# Shaping a minibinder against a GyrI-like protein

The binder covers a surface of short helices and loops on a GyrI-like domain-containing protein from Allomuricauda. Nonpolar side chains, including exposed prolines, lie there among serines, asparagines and basic residues. The binder is a 64-residue, three-helix protein that makes most of its contacts through helices 1 and 2.

Target sequence: MNPPKIIDLPQTELVGIRIHTTLAKNETRALWGRFQKLLIALGISREIEKYYIQIFGAATTISNMSPNTEFEKWAAVESKHLPEISKEMETITLSGKYAIFIHKGLPSDFPKTAAYIYREWLPNSGFTVDHRPHFEIMPPNYSPVDPNTEEEVLVPLK

Starting binder: MTDQELLEYVLDIAKAFKEAGIPPAWALQYIINTLKEEGASEELIAELEKARDRYEKEEAEEKQ

Predicted complex (target, then binder):
């Protein structure tokens, strides 16, 4: 696993849809499907970067999460791709210090990436996780059935 | 990879998450969700759910 790039993310305005969900009663696939249909209905190219965002409540930490922990999940694109914000969509802005990791492989391979981030890199990095949104960037050619697909995984740093 | 090999692999990952301070029940639920979407067998999923439930009980006792 390659070490992350550390960046100061410029203010990035996104537009999309959100849900409140848990892993135990997971609505993420429905969210993603609804977002794809919405992009098609709006005539927006699906060959653009897409953002998958997770927002946890202030009392939630990496160490106290459970399958029933509620979190907010977004599917979004940069606002520059939509000339007008659809009534069905909302905006969110991302910014600040992030570590960018590359996940290569299937979604079921992600636990290896997460184990590297939280077991190996973070403890030895001198950084701590900030309470800002965690997110992934899916490139235009992302495919969840391609073992060679890559996505960016962004971990907020203090 | 056989279902048994995959089960052992996933359980090792959950242990690694526990060592990293990430609750293994949360991690197992993520893995269960992704394997279901990838078409994993019902038998494998059931074994992973049993492991998740054991960790969830252990974690709840640790908080109280």
């Amino acid at each position: 696993m390659n070490p992350p790039k550390i960046i100061d993310l410029p203010q990035t305005e996104l537009v999309g849809i959100r849900i409140h969900t848990t892993l135990a009663k997971n609505e993420t696939r429905a969210l993603w499907g609804r977002f794809q249909k919405l992009l098609i209905a709006l005539g927006i190219s699906r060959e653009i970067e897409k953002y998958y965002i997770q927002i946890f409540g202030a009392a939630t930490t990496i160490s106290n999460m459970s399958p029933n922990t509620e979190f907010e999940k977004w599917a979004a694109v940069e606002s520059k791709h939509l000339p007008e914000i659809s009534k069905e969509m909302e905006t969110i802005t991302l910014s600040g210090k992030y570590a960018i990791f590359i996940h290569k492989g299937l979604p079921s391979d992600f636990p290896k990436t997460a184990a590297y981030i939280y077991r190996e890199w973070l403890p030895n990095s001198g950084f701590t996780v900030d309470h800002r949104p965690h997110f992934e960037i899916m490139p235009p050619n992302y495919s969840p059935v391609d073992p060679n697909t890559e996505e960016e995984v962004l971990v907020p740093l203090k | 990879m056989t279902d048994q090999e995959l089960l052992e692999y996933v359980l090792d990952i959950a242990k690694a998450f526990k060592e990293a301070g990430i609750p293994p029940a949360w991690a197992l639920q993520y893995i269960i969700n992704t394997l279901k979407e990838e078409g994993a067998s019902e038998e494998l999923i059931a074994e992973l759910e049993k492991a998740r439930d054991r960790y969830e009980k252990e974690e709840a006792e640790e908080k109280q």

All structures and binding effects here are computed and would need testing by experiment. Each trial makes replacements in the template, the best design so far.

## Trial 1: T34->I

T34->I, in helix 2, is predicted to boost binding. Threonine rests against target P107 and S108; isoleucine keeps both and reaches P111, while binder Y30 gains target L23. Exchanging a hydroxyl for more hydrocarbon plausibly suits the proline rings in this setting. I34 enters the template.

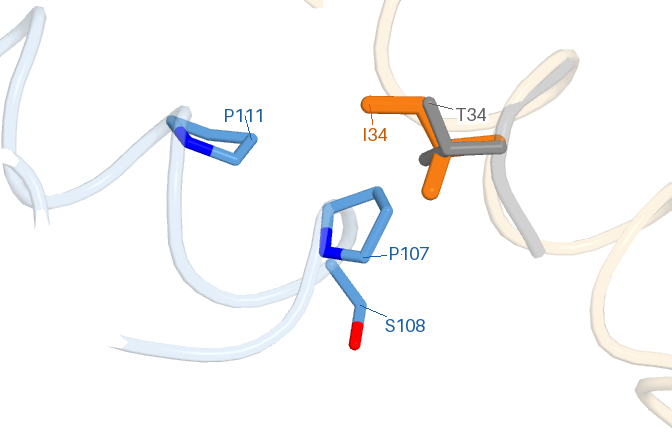
T34->I beside target P107, S108 and P111, with the old side chain gray, the new one orange and target residues blue. The close-ups each come from a single predicted structure, whose polar contacts are dashed; the text counts only contacts that most of the models share.

## Trial 2: I13->F

With I13->F in helix 1, predicted binding is weaker. Phenylalanine adds target K112 to the existing P111 contact, but binder Y30 and I34 both lose P111. The larger ring may crowd its neighbours off that proline, and the template keeps I13.

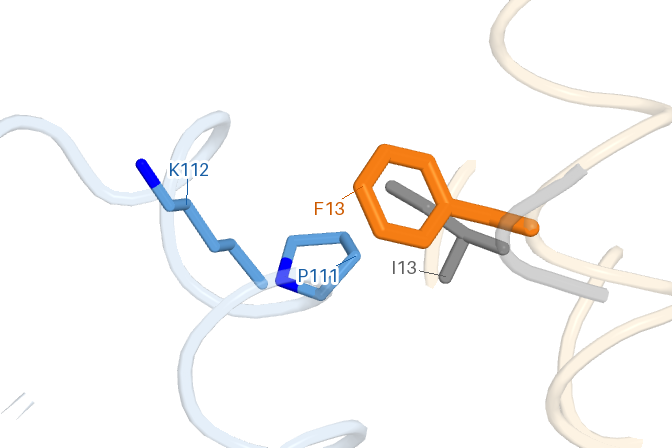
I13->F beside target P111 and K112.

## Trial 3: W26->I and E56->M

Together, W26->I and E56->M leave predicted binding about the same. In helix 2, isoleucine retains tryptophan's contacts with target L23, M65 and S66 and adds P67. In helix 3, methionine lies against P67 as glutamate did. Gains and losses elsewhere may cancel, and neither replacement is kept.

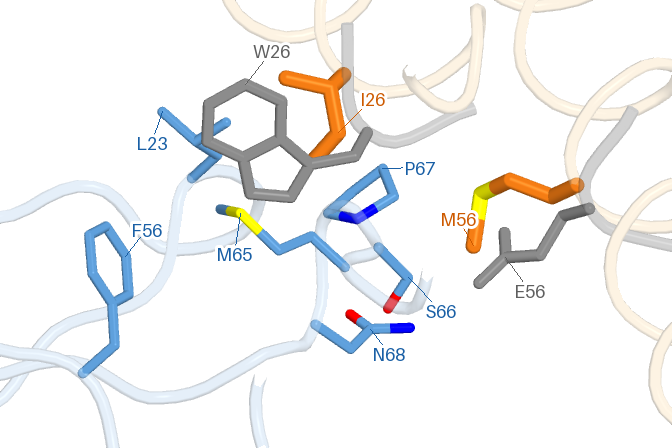
W26->I and E56->M near target L23, M65, S66 and P67.

## Trial 4: I13->F, A25->S and I34->G

The modelled interface deteriorates with I13->F, A25->S and I34->G. F13 again reaches target K112, and S25 stays on P67. Glycine, lacking a side chain, gives up P111 and only grazes P107 and S108. F13 is unfavorable alone, so the other two need not be responsible. The template stands.

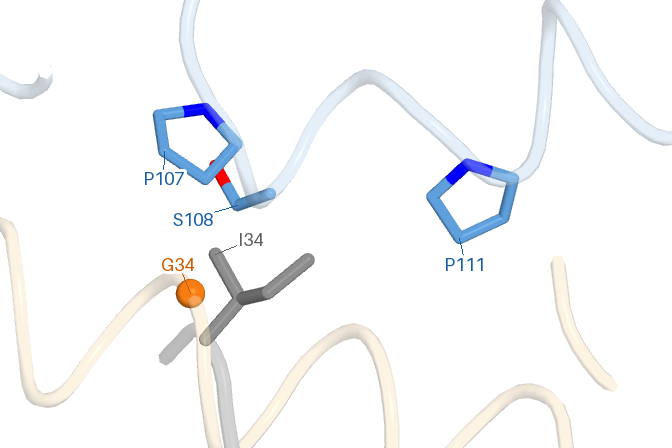
I34->G beside target P107, S108 and P111.

## Trial 5: I22->L and Q29->E

Combining I22->L and Q29->E is predicted to diminish binding. Loop residue 22 still meets target I62 and Y118, and residue 29 still meets target L23, A24 and P67. However, helix 1 loses contacts with target A115, Y118 and R119. Either altered branching or a charge on a nonpolar patch could be the cause; both replacements are dropped.

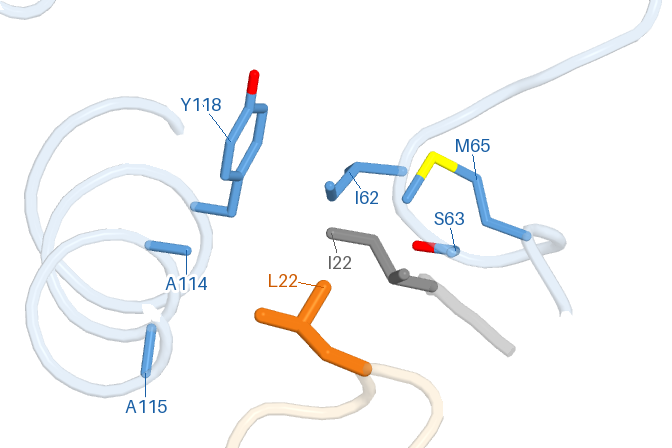
I22->L near target I62, M65 and Y118.

## Trial 6: A25->S, I31->M and R52->Q

Predicted binding is much weaker after A25->S, I31->M and R52->Q. S25 and M31 preserve contacts with target P67 and P111, respectively, but the shorter glutamine in helix 3 scarcely reaches P67. Binder I34 also loses P111. Reduced cover of the prolines may contribute, though no replacement can be singled out and none is kept.

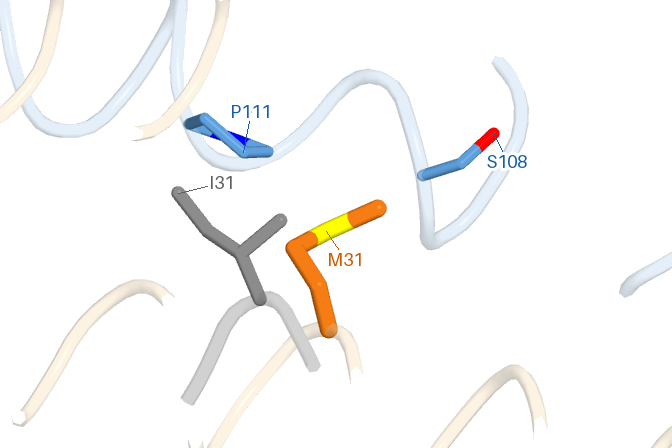
I31->M beside target S108 and P111.

## Trial 7: W26->I

On its own, W26->I is predicted to diminish binding. Isoleucine again adds target P67, but the binder shifts, losing contacts between its A16 and target R119, its P23 and target N64, and its Y30 and target L23. Tryptophan's bulk may steady this particular template, which retains it.

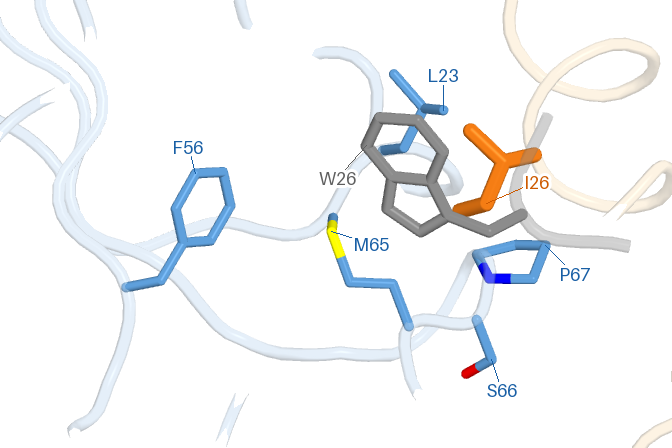
W26->I near target L23, M65, S66 and P67.

## Trial 8: P23->Y and E38->T

With P23->Y and E38->T, the modelled interface deteriorates sharply. No reliable pose emerges, so the new contacts are unknown. In the template, which stays unchanged, the loop proline lies against target S63, N64 and M65, and E38 hydrogen-bonds to target S108. Tyrosine may disturb the loop, and threonine may be too short.

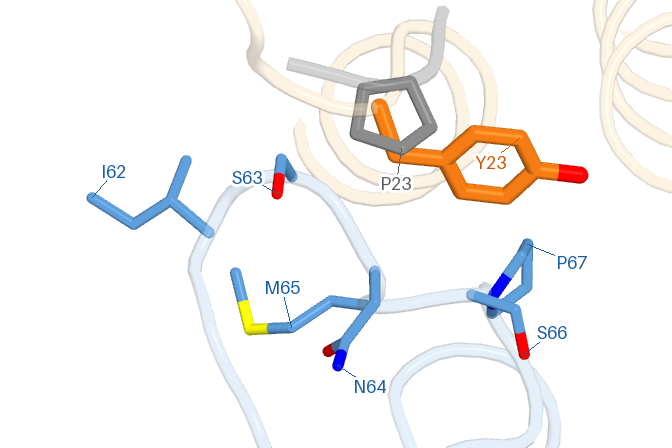
P23->Y near target S63, N64 and M65.

## Trial 9: A25->D and E38->D

The pair A25->D and E38->D makes predicted binding much weaker. D25 puts a charge against nonpolar target P67. D38, a methylene shorter than glutamate, retains a hydrogen bond to target S108 but loses the backbone bond and packing there. Either could be costly, and both are discarded.

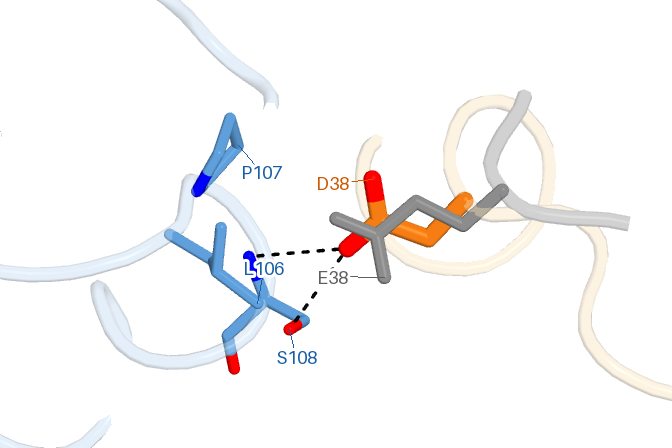
E38->D beside target L106, P107 and S108.

## Trial 10: Q29->H and E38->L

Q29->H with E38->L is predicted to diminish binding greatly, and the binder cannot be placed with confidence. Leucine's side chain cannot make glutamate's hydrogen bonds to target S108, while histidine's rigid ring may fit poorly among target L23, A24 and P67. The template is unchanged.

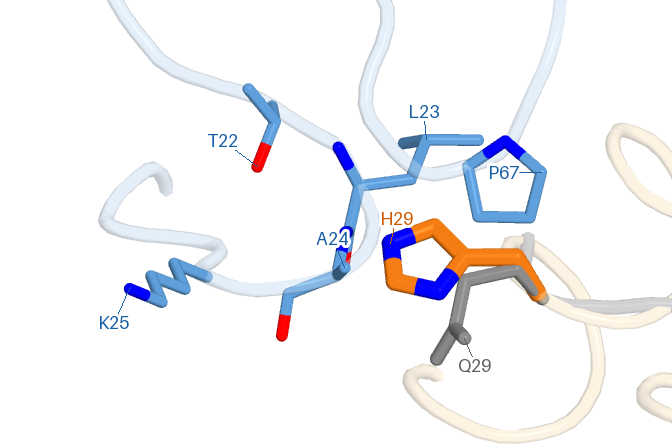
Q29->H, laid onto the template's pose, near target L23, A24 and P67.

## Trial 11: I31->S

Predicted binding hardly changes with I31->S in helix 2. The small serine largely withdraws from target P111, which isoleucine covered, while binder Y9 and I13 gain target K112. A large nonpolar residue seems dispensable here, but without an advantage for serine the template keeps I31.

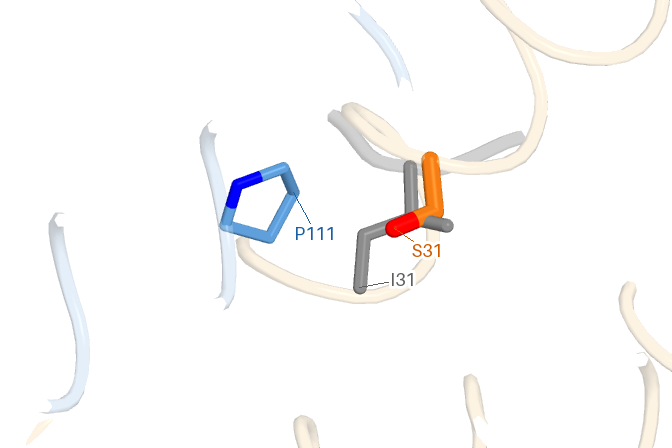
I31->S beside target P111.

## Trial 12: A25->S, W26->I and I31->S

The modelled interface improves when A25->S, W26->I and I31->S are combined. S25 stays on target P67, I26 adds P67 to its other contacts, and S31 only brushes P111. Binder Y9 gains a hydrogen bond to target D109. The contacts do not clearly explain the gain. Since I26 alone is unfavorable and S31 neutral, the effects apparently depend on context. All three join the template.

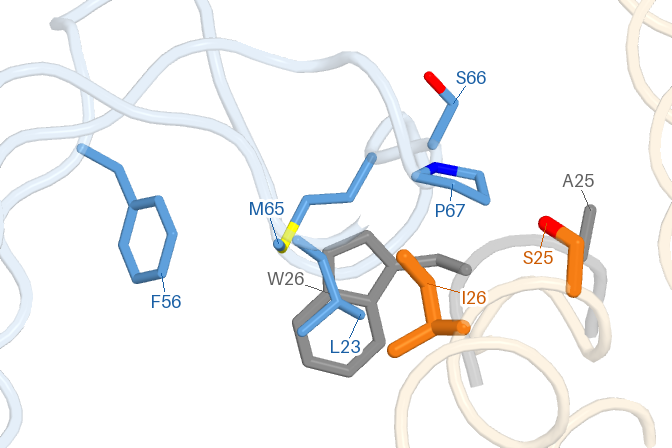
W26->I and A25->S near target L23, M65, S66 and P67.

## Trial 13: F17->Y, I22->V and E37->K

After F17->Y, I22->V and E37->K, predicted binding is far weaker, with no dependable pose. Tyrosine adds a hydroxyl where F17 meets target A114 and A115, and valine shortens the side chain facing target I62 and Y118. Lysine reverses the charge beside target R29 and may be repelled. None is carried forward.

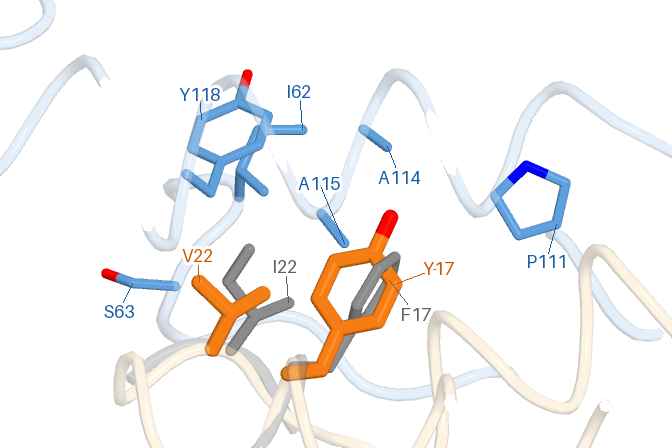
F17->Y and I22->V near target I62, A114, A115 and Y118.

## Trial 14: G21->A, E37->R and E56->I

The modelled interface deteriorates severely with G21->A, E37->R and E56->I, leaving the pose uncertain. Another positive residue replaces the glutamate facing target R29, consistent with repulsion. Yet alanine could also strain the loop near target I62 and S63, and isoleucine changes the side chain against P67. The template stays as it is.

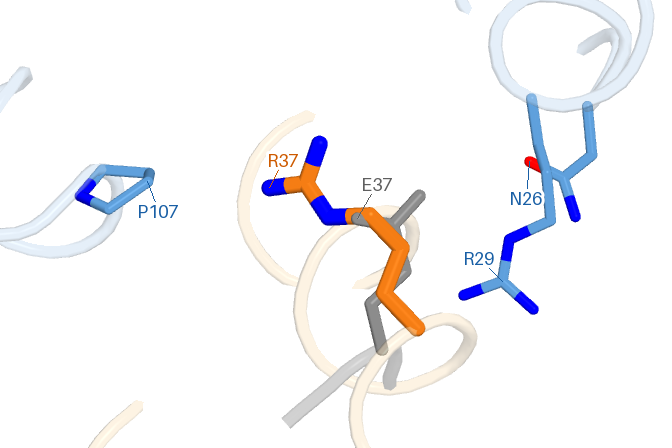
E37->R near target N26, R29 and P107.

## Trial 15: Y30->L and I34->G

Y30->L together with I34->G is predicted to boost binding. Leucine keeps target L23 but gives up F110, P111 and a hydrogen bond to the P107 backbone; glycine barely meets P107 and S108. Meanwhile, binder L35 gains target S108, and E38 gains target L106 and regains its bond to the S108 backbone. Less bulk may let the end of helix 2 settle closer. Both replacements enter the template.

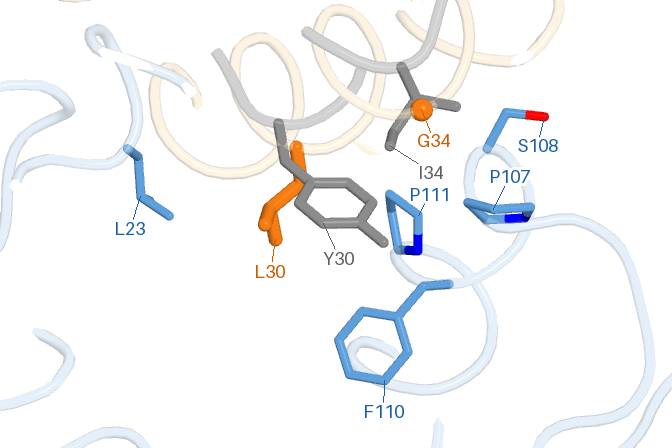
Y30->L and I34->G near target L23, P107, S108, F110 and P111.

## Trial 16: P23->R and Q29->K

Predicted binding becomes much weaker with P23->R and Q29->K, and no trustworthy pose is found. Arginine removes the rigid loop residue next to target S63, while lysine brings charge to target L23, A24 and P67. Either might disrupt the fit, and neither is retained.

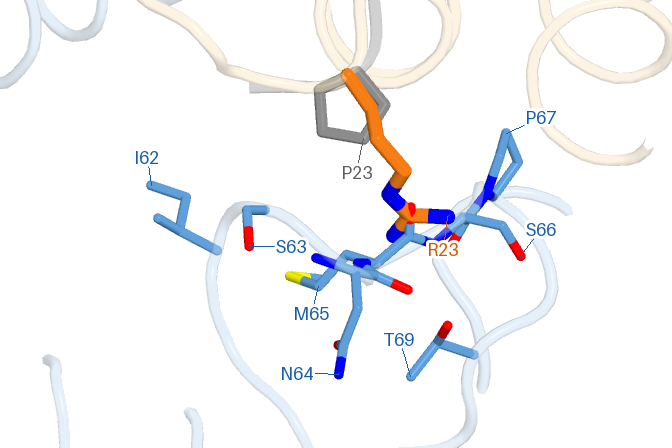
P23->R, laid onto the template's pose, near target S63, N64 and M65.

## Trial 17: S25->I

S25->I is predicted to diminish binding. Isoleucine touches target P67 as serine did, but binder R52 and E56 lose that proline, and E56 loses its hydrogen bond to target N68. The branched side chain probably holds helix 3 away, so S25 stays.

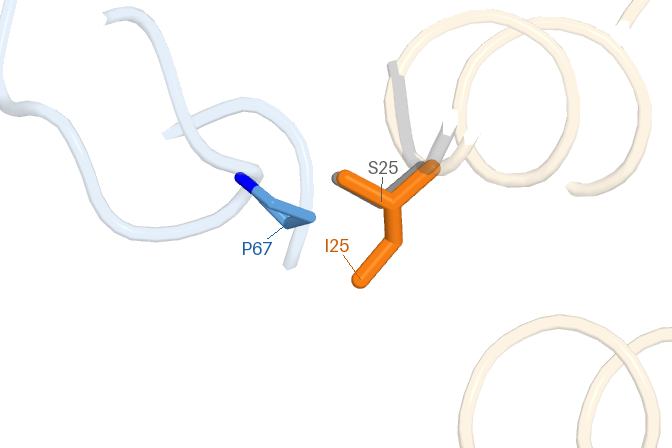
S25->I beside target P67.

## Trial 18: F17->V, I22->F and I26->W

With F17->V, I22->F and I26->W, predicted binding is weaker. Valine keeps target A115 but loses P111 and A114. F22 exchanges target Y118 for A114 and A115, and W26 loses P67. Binder E19 also loses its salt bridge to target R119. The relocated aromatic ring may compensate poorly for F17, and the template is retained.

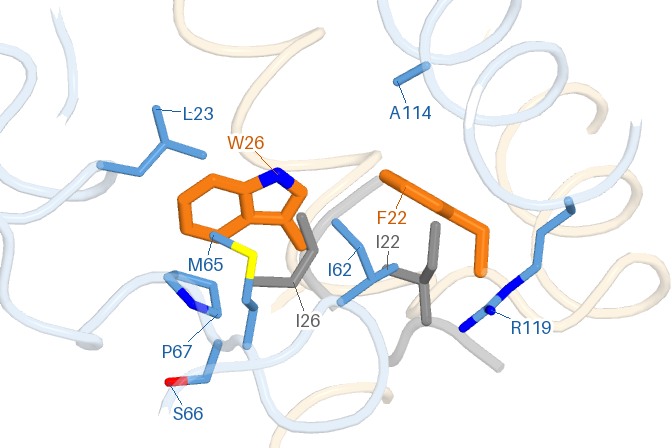
I26->W and I22->F near target L23, I62, M65, P67 and A114.

## What this target wants from a binder

The best design comes from trial 15, and its predicted binding is much stronger than the starting binder's. It carries A25->S, W26->I, Y30->L, I31->S and T34->G.

Final binder: MTDQELLEYVLDIAKAFKEAGIPPSIALQLSINGLKEEGASEELIAELEKARDRYEKEEAEEKQ

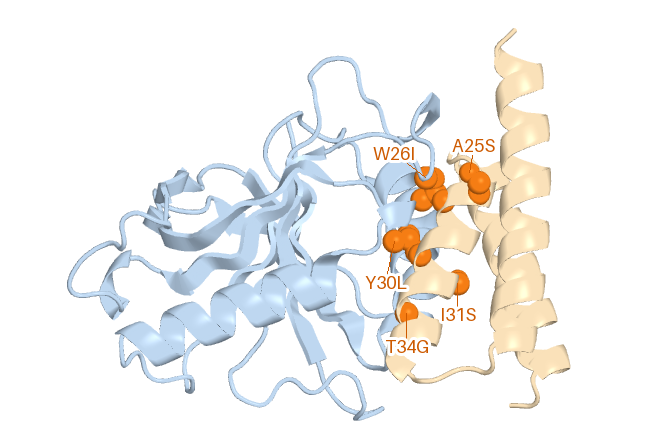
The final complex, with the target pale blue, the binder pale orange and side chains that differ from the start as orange spheres.

The predictions favor nonpolar side chains at binder I13, F17 and I22, covering target P111, A114, A115, I62 and Y118, with E19 pairing with target R119. Around target L23 and P67, they favor a small, uncharged residue at binder position 25, aliphatic I26 and L30, and neutral Q29, supported by R52 and E56. Small residues at 31 and 34 suit the final combination, although isoleucine at 34 helps earlier.

At the end of helix 2, the models favor E37 facing target R29 and E38 reaching target S108. Extra bulk at binder positions 13 or 25 is disfavored. Positive charge at 37 and replacement of P23, Q29 or E38 also look best avoided, though those changes are tested only alongside others.